Antibody Fv designs against a Verrucomicrobiota DUF5069 protein

The starting design is an antibody Fv that sits on a mostly helical face of a DUF5069 domain-containing protein from a Verrucomicrobiota bacterium. Every structure and outcome here comes from computation, and none from experiment.

Target: MSNEKVLALAPNLTRCAPRSVRSPLGPYGAIAARALDKCRAEIAGCAGPYHYNCPLDRAFFNFTKIDAAEFKTFVATGANDQEVADWAANKSRVRDARLILLWNLRFRFHPINLILEFDDWLHVRRNGRKARDRAERQI

Starting design: VH: EVKLVESGGGLVKPGGSLKLSCAASGFDIDEYYMSWVRQTADKRLEWVASIDGRGTTLYSGSVKGRFTISRDIARNILYLQMSSLRSEDTAMYYCARLVFGGSESAYWGQGTLVTVSA VL: DVVVTQTPLSLPVSLGDQASISCRSSQSDPFDQYFIINEWYLQKPGQSPKLLIYKASNRASGVPDRFSGSGSGTDFTLKISRVEAEDLGVYYCFQFQGGTATFGGGTKLEIK

Numbering runs sequentially along each chain. H: and L: mark the binder's heavy and light chains, and target residues have no prefix.

In CDR-H1, H:D30 and H:E31 form salt bridges with the target's arginines around R125. H:Y33, H:F100 and L:F96 gather at I115, while H:D52 and H:R54 in CDR-H2 lie against F118, with H:R54 also pairing with E117. CDR-L1 spreads over P55, A59, R106, F107, H110 and I112. This design is the initial running best.

The first design is H:D52→G/L:P30→V/L:F31→K. The old residues touch F118, R106, and F107 and H110, respectively. It underperforms the running best in silico by a wide margin, and no reliable binding mode emerges. Replacing a ring with a charge beside F107 may be costly, but the three changes cannot be separated.

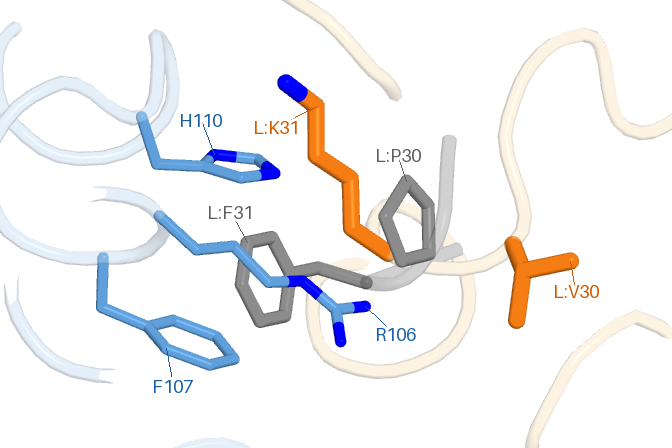
L:F31→K and L:P30→V near R106, F107 and H110, with old side chains gray, new ones orange and target residues blue. Throughout, dashed lines are the polar contacts of just the one model drawn; the discussion ignores those that don't recur across predictions.

H:D30→L/L:G98→N replaces an aspartate paired with R125 and a CDR-L3 glycine that grazes P111. The pair outperforms in silico and becomes the running best. H:L30 rests against W121 and R125, while L:N98 only brushes H110 and P111. Elsewhere, L:F35 gains L116 and L:Y34 loses a hydrogen bond to N62. Covering the tryptophan may be worth more than an exposed salt bridge, though neither change is tested alone.

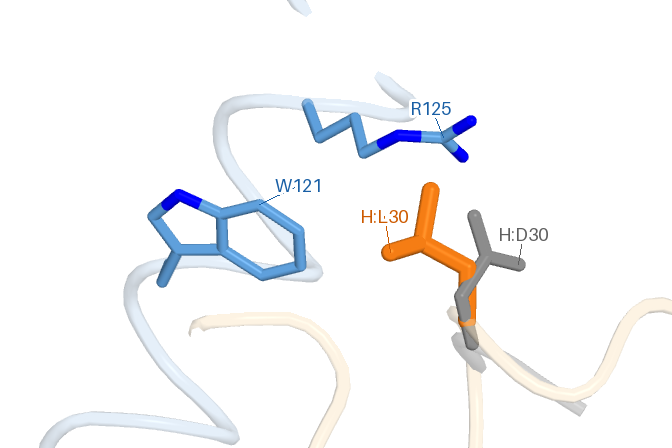
H:D30→L beside W121 and R125.

In H:L30→F/H:G53→S, the leucine on W121 and R125 changes along with a CDR-H2 glycine that lightly contacts F118 and W121. In silico, this underperforms severely. The model cannot place the Fv with confidence, and either larger residue could be crowding W121.

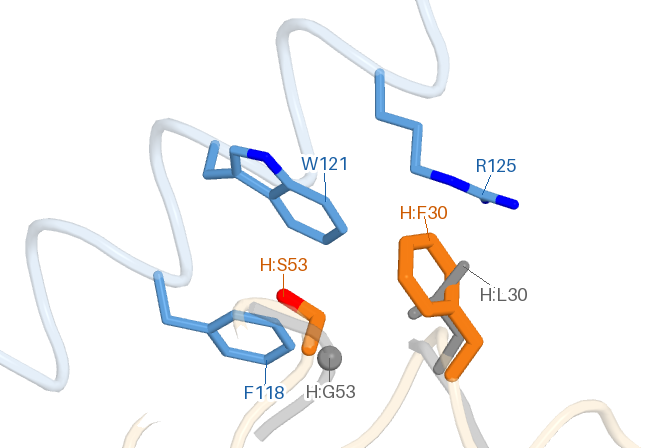
H:L30→F and H:G53→S near F118, W121 and R125, with the variant overlaid on the earlier pose.

H:D28→E/H:D52→N/H:G53→S alters an aspartate at the fringe of R125, the aspartate on F118 and the same glycine. This design also underperforms heavily in silico, with no dependable pose. The serine it shares with the previous design is a suspect, without being isolated.

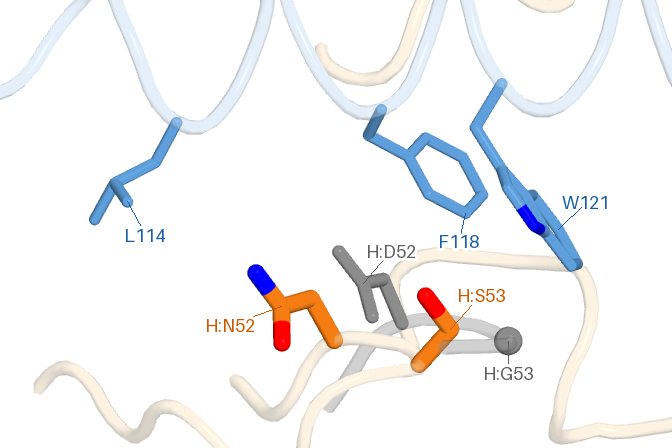
H:D52→N and H:G53→S near L114, F118 and W121.

L:G99→N adds a side chain to a CDR-L3 glycine that just reaches P111. The running best outperforms it in silico. The asparagine does settle against P111, but H:R54 loses a hydrogen bond to the L114 backbone, so the added bulk may shift the Fv slightly.

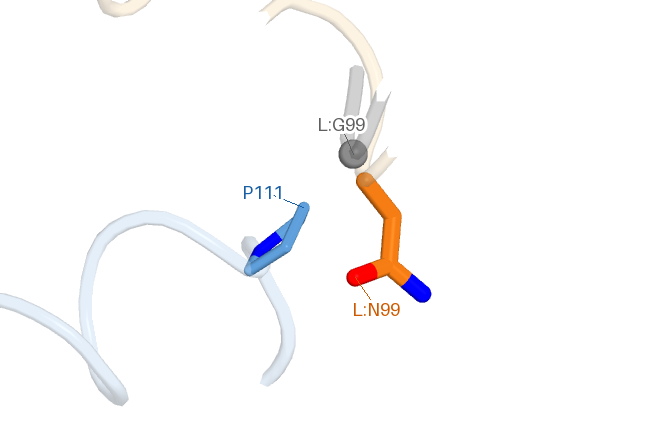
L:G99→N beside P111.

Next comes H:G53→M/L:Y34→W/L:F35→M. The glycine skims F118 and W121, the tyrosine meets P55, A59 and F107, and the phenylalanine meets L56 and L116. The result underperforms badly in silico and has no trustworthy pose. H:G53 is again involved, so this says little about the light-chain changes.

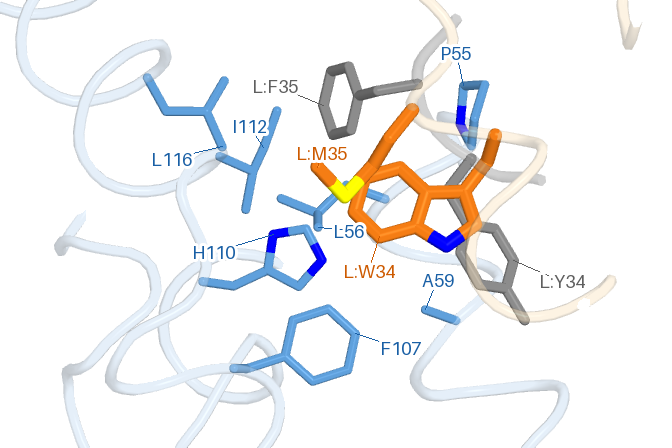
L:Y34→W and L:F35→M among P55, L56, A59, F107 and L116.

H:G53→L/L:I37→N changes the glycine by F118 and W121 and an isoleucine at the edge of I112 and I115. It underperforms by a long way in silico, and its placement is uncertain. Crowding in CDR-H2 or new polarity beside the target's isoleucines could each contribute.

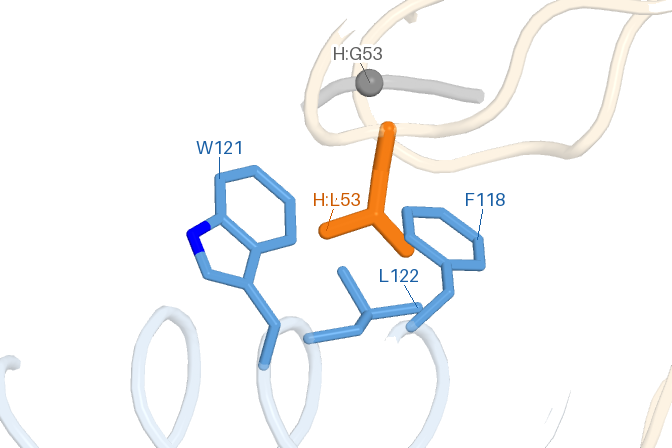
H:G53→L near F118, W121 and L122, with the variant overlaid on the earlier pose.

H:Y33→W enlarges the ring lying on I115 and F118. It outperforms the running best in silico and takes its place. The tryptophan keeps both contacts and extends to L114, so its broader ring probably covers more of this nonpolar helix face.

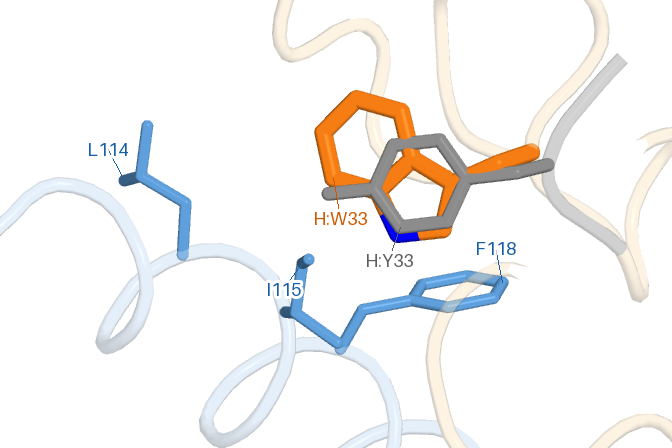
H:Y33→W against L114, I115 and F118.

In H:L30→I/L:F31→V/L:Y34→I, the leucine starts on W121 and R125, the phenylalanine on L56, F107, H110 and I112, and the tyrosine on P55 and A59. This combination outperforms in silico, and all three changes carry forward. H:I30 keeps the same partners, L:V31 meets R106 and F107, and L:I34 retains P55. L:D29 and L:D32 now form salt bridges with R106, and H:F100 regains I115. In exchange, L:D29 loses its hydrogen bond to H110, L:P30 leaves R106 and L:F96 leaves I112. Smaller side chains may let CDR-L1 resettle with its acids toward R106, although the credit belongs to the set.

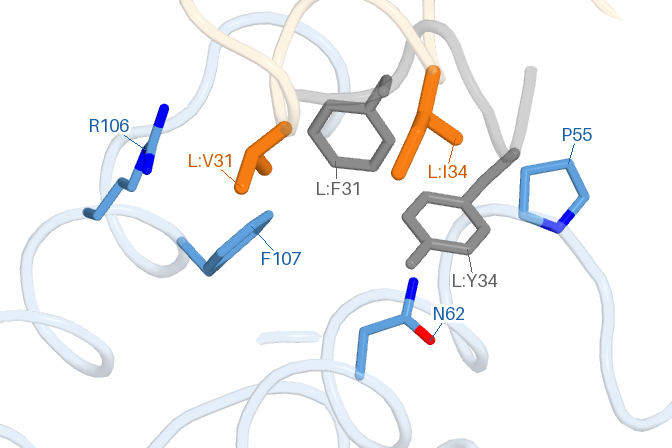
L:F31→V and L:Y34→I near P55, N62, R106 and F107, with the old binder overlaid on the new pose.

H:W33→Y/L:F96→Y alters two rings on I115, the first of which also touches F118. The design underperforms in silico. L:Y96 keeps I115 and adds a hydrogen bond to the P111 backbone, but H:Y33 retains only F118. The smaller heavy-chain ring is a likely cause, given the earlier single change there.

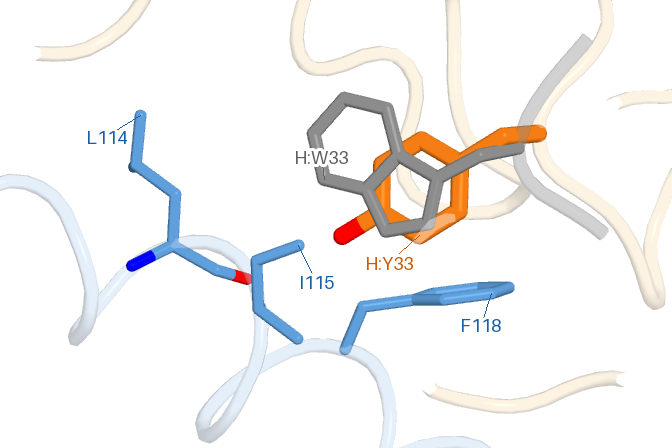
H:W33→Y beside L114, I115 and F118.

H:F100→E/H:G101→L/L:V31→A replaces a CDR-H3 ring on I115, a glycine close to I115 and D119, and the valine on R106 and F107. In silico, it underperforms the running best. H:L101 takes up I115 and H:R54 bonds to the L114 backbone, but H:E100 only grazes F118 and L:A31 scarcely reaches R106. Lost nonpolar contact, and an acid brought near a hydrophobic patch, plausibly outweigh the gains.

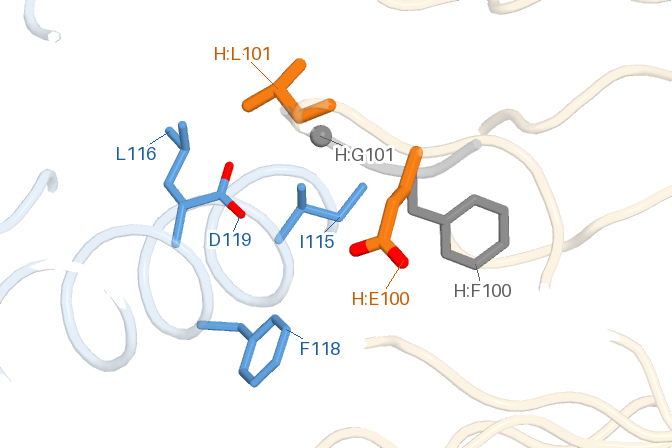
H:G101→L and H:F100→E near I115, L116, F118 and D119.

H:D52→Y/L:F96→W enlarges the aspartate on F118 and the ring on I115. This pair underperforms in silico. H:Y52 stays on F118 and L:W96 spreads over P111, I112 and I115, yet H:R54 loses both F118 and E117, including its salt bridge. The extra bulk seems to displace that arginine.

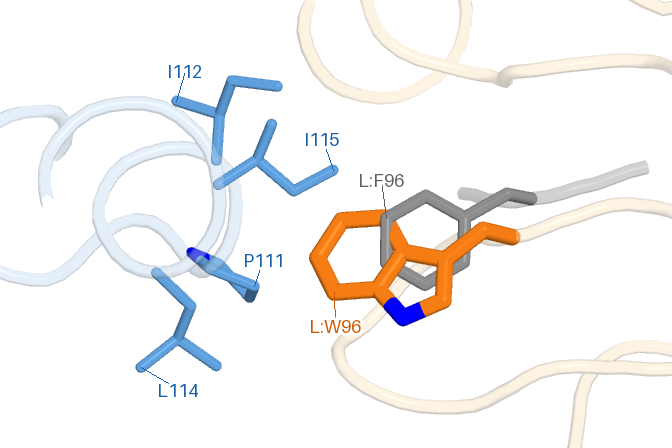
L:F96→W among P111, I112, L114 and I115.

L:V31→I lengthens the side chain on R106 and F107. It performs about level in silico, so the valine stays. Isoleucine touches the same residues, suggesting that the extra carbon is tolerated but adds little.

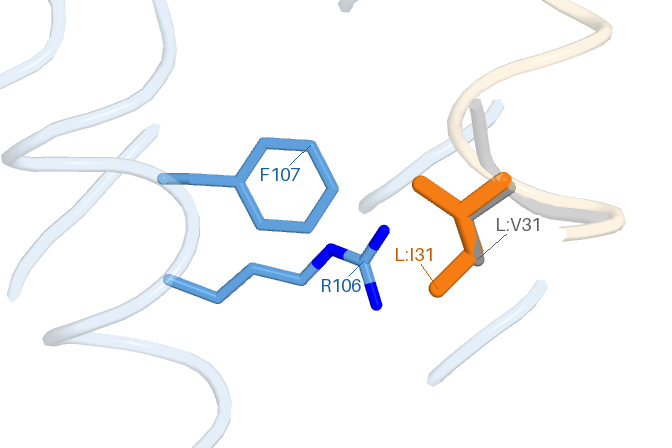
L:V31→I beside R106 and F107.

H:G53→K/L:G99→D puts charges on the glycines bordering F118 and W121 in the heavy chain and P111 in the light. The design underperforms sharply in silico. No credible pose is found, leaving either change a possible cause.

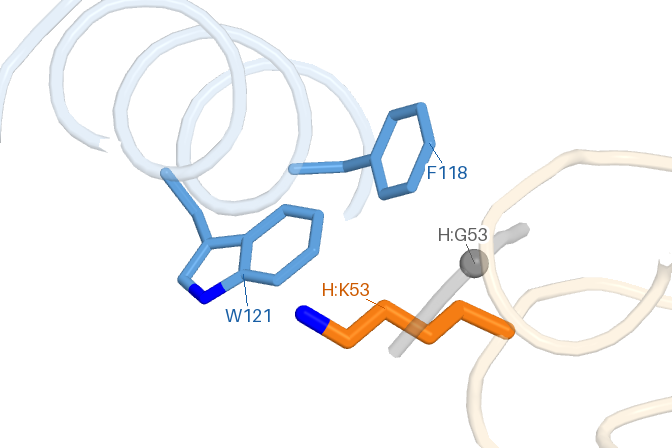
H:G53→K near F118 and W121.

H:G53→K is then made alone, at the same site by F118 and W121. It too underperforms greatly in silico, without a settled pose. The lysine is therefore sufficient for the loss, perhaps because the loop has no room for it or needs glycine's backbone freedom.

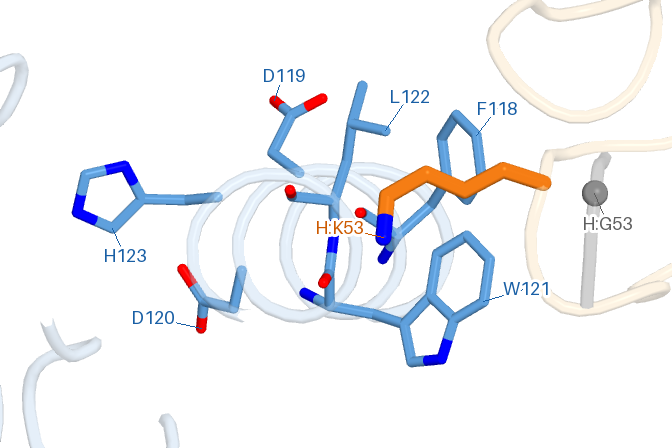
H:G53→K near F118, W121 and L122, with the variant overlaid on the earlier pose.

H:E31→I/H:D52→E changes a glutamate that lies on L122 and pairs with R126, plus the aspartate on F118. The running best outperforms this design in silico. H:I31 keeps L122 but forfeits the salt bridge, and H:E52 keeps F118. Meanwhile H:I30 leaves R125, H:R54 leaves F118 and H:T56 leaves L114. Both the missing charge pair and a disturbed CDR-H2 may matter.

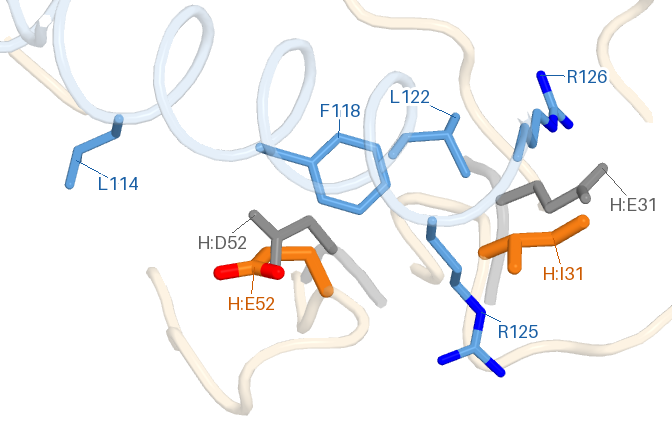
H:E31→I and H:D52→E near L114, F118, L122, R125 and R126.

H:G53→M places a flexible, uncharged side chain on the glycine skirting F118 and W121. It underperforms markedly in silico. Here a pose is retained: methionine contacts both rings, H:E31 gains R125 and H:E104 pairs with R126. However, H:R54 loses both rings and H:I30 loses R125. The methionine appears to take space that its neighbor uses better. Since even designs with serine here fare poorly, the position probably needs to stay free of a side chain.

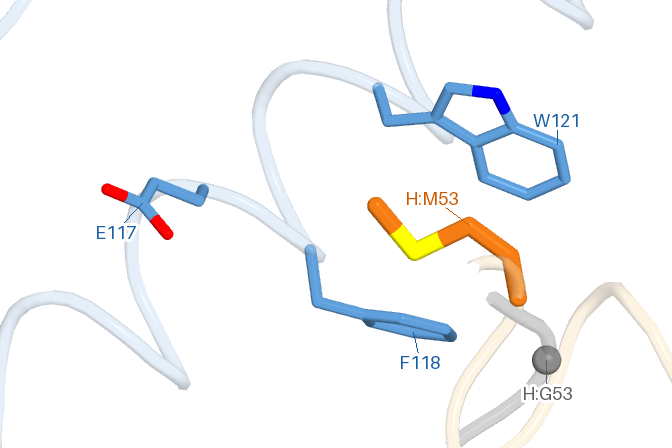
H:G53→M against E117, F118 and W121.

The overall best carries H:D30→I/H:Y33→W/L:F31→V/L:Y34→I/L:G98→N. It far outperforms the starting design in silico, and its interface is predicted with confidence.

Final design: VH: EVKLVESGGGLVKPGGSLKLSCAASGFDIIEYWMSWVRQTADKRLEWVASIDGRGTTLYSGSVKGRFTISRDIARNILYLQMSSLRSEDTAMYYCARLVFGGSESAYWGQGTLVTVSA VL: DVVVTQTPLSLPVSLGDQASISCRSSQSDPVDQIFIINEWYLQKPGQSPKLLIYKASNRASGVPDRFSGSGSGTDFTLKISRVEAEDLGVYYCFQFQNGTATFGGGTKLEIK

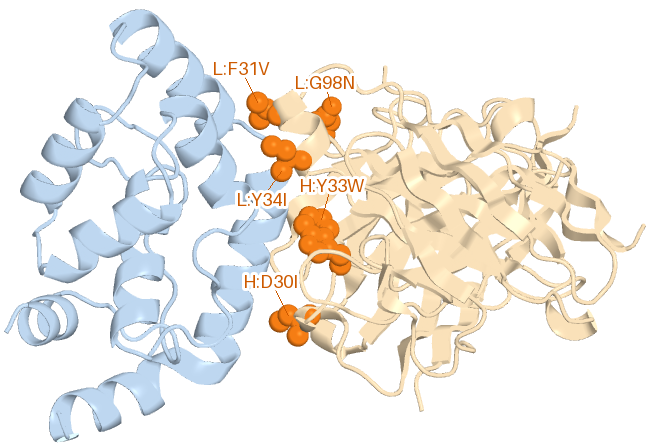
The whole final complex, with the target pale blue, the binder pale orange and side chains that differ from the start as orange spheres.

The predictions favor a nonpolar core on the target's L114, I115, F118 and W121, with charge pairs around its rim. Tryptophan at H:33 has the most direct support, and it works alongside H:F100 and L:F96 on I115 and an aliphatic residue at H:30 on W121. At the rim, the favored design pairs H:R54 with E117, H:E31 with R126, and L:D29 and L:D32 with R106. Valine or isoleucine suits L:31 beside F107, while L:I34 covers P55 and L:F35 covers L56, F107 and H110.

Above all, the predictions favor keeping glycine at H:53. They also argue against asparagine at L:99 and, less directly, against replacing H:D52, enlarging L:F96 or making H:100 acidic. Added contact tends not to pay when it pulls H:R54 away from the target.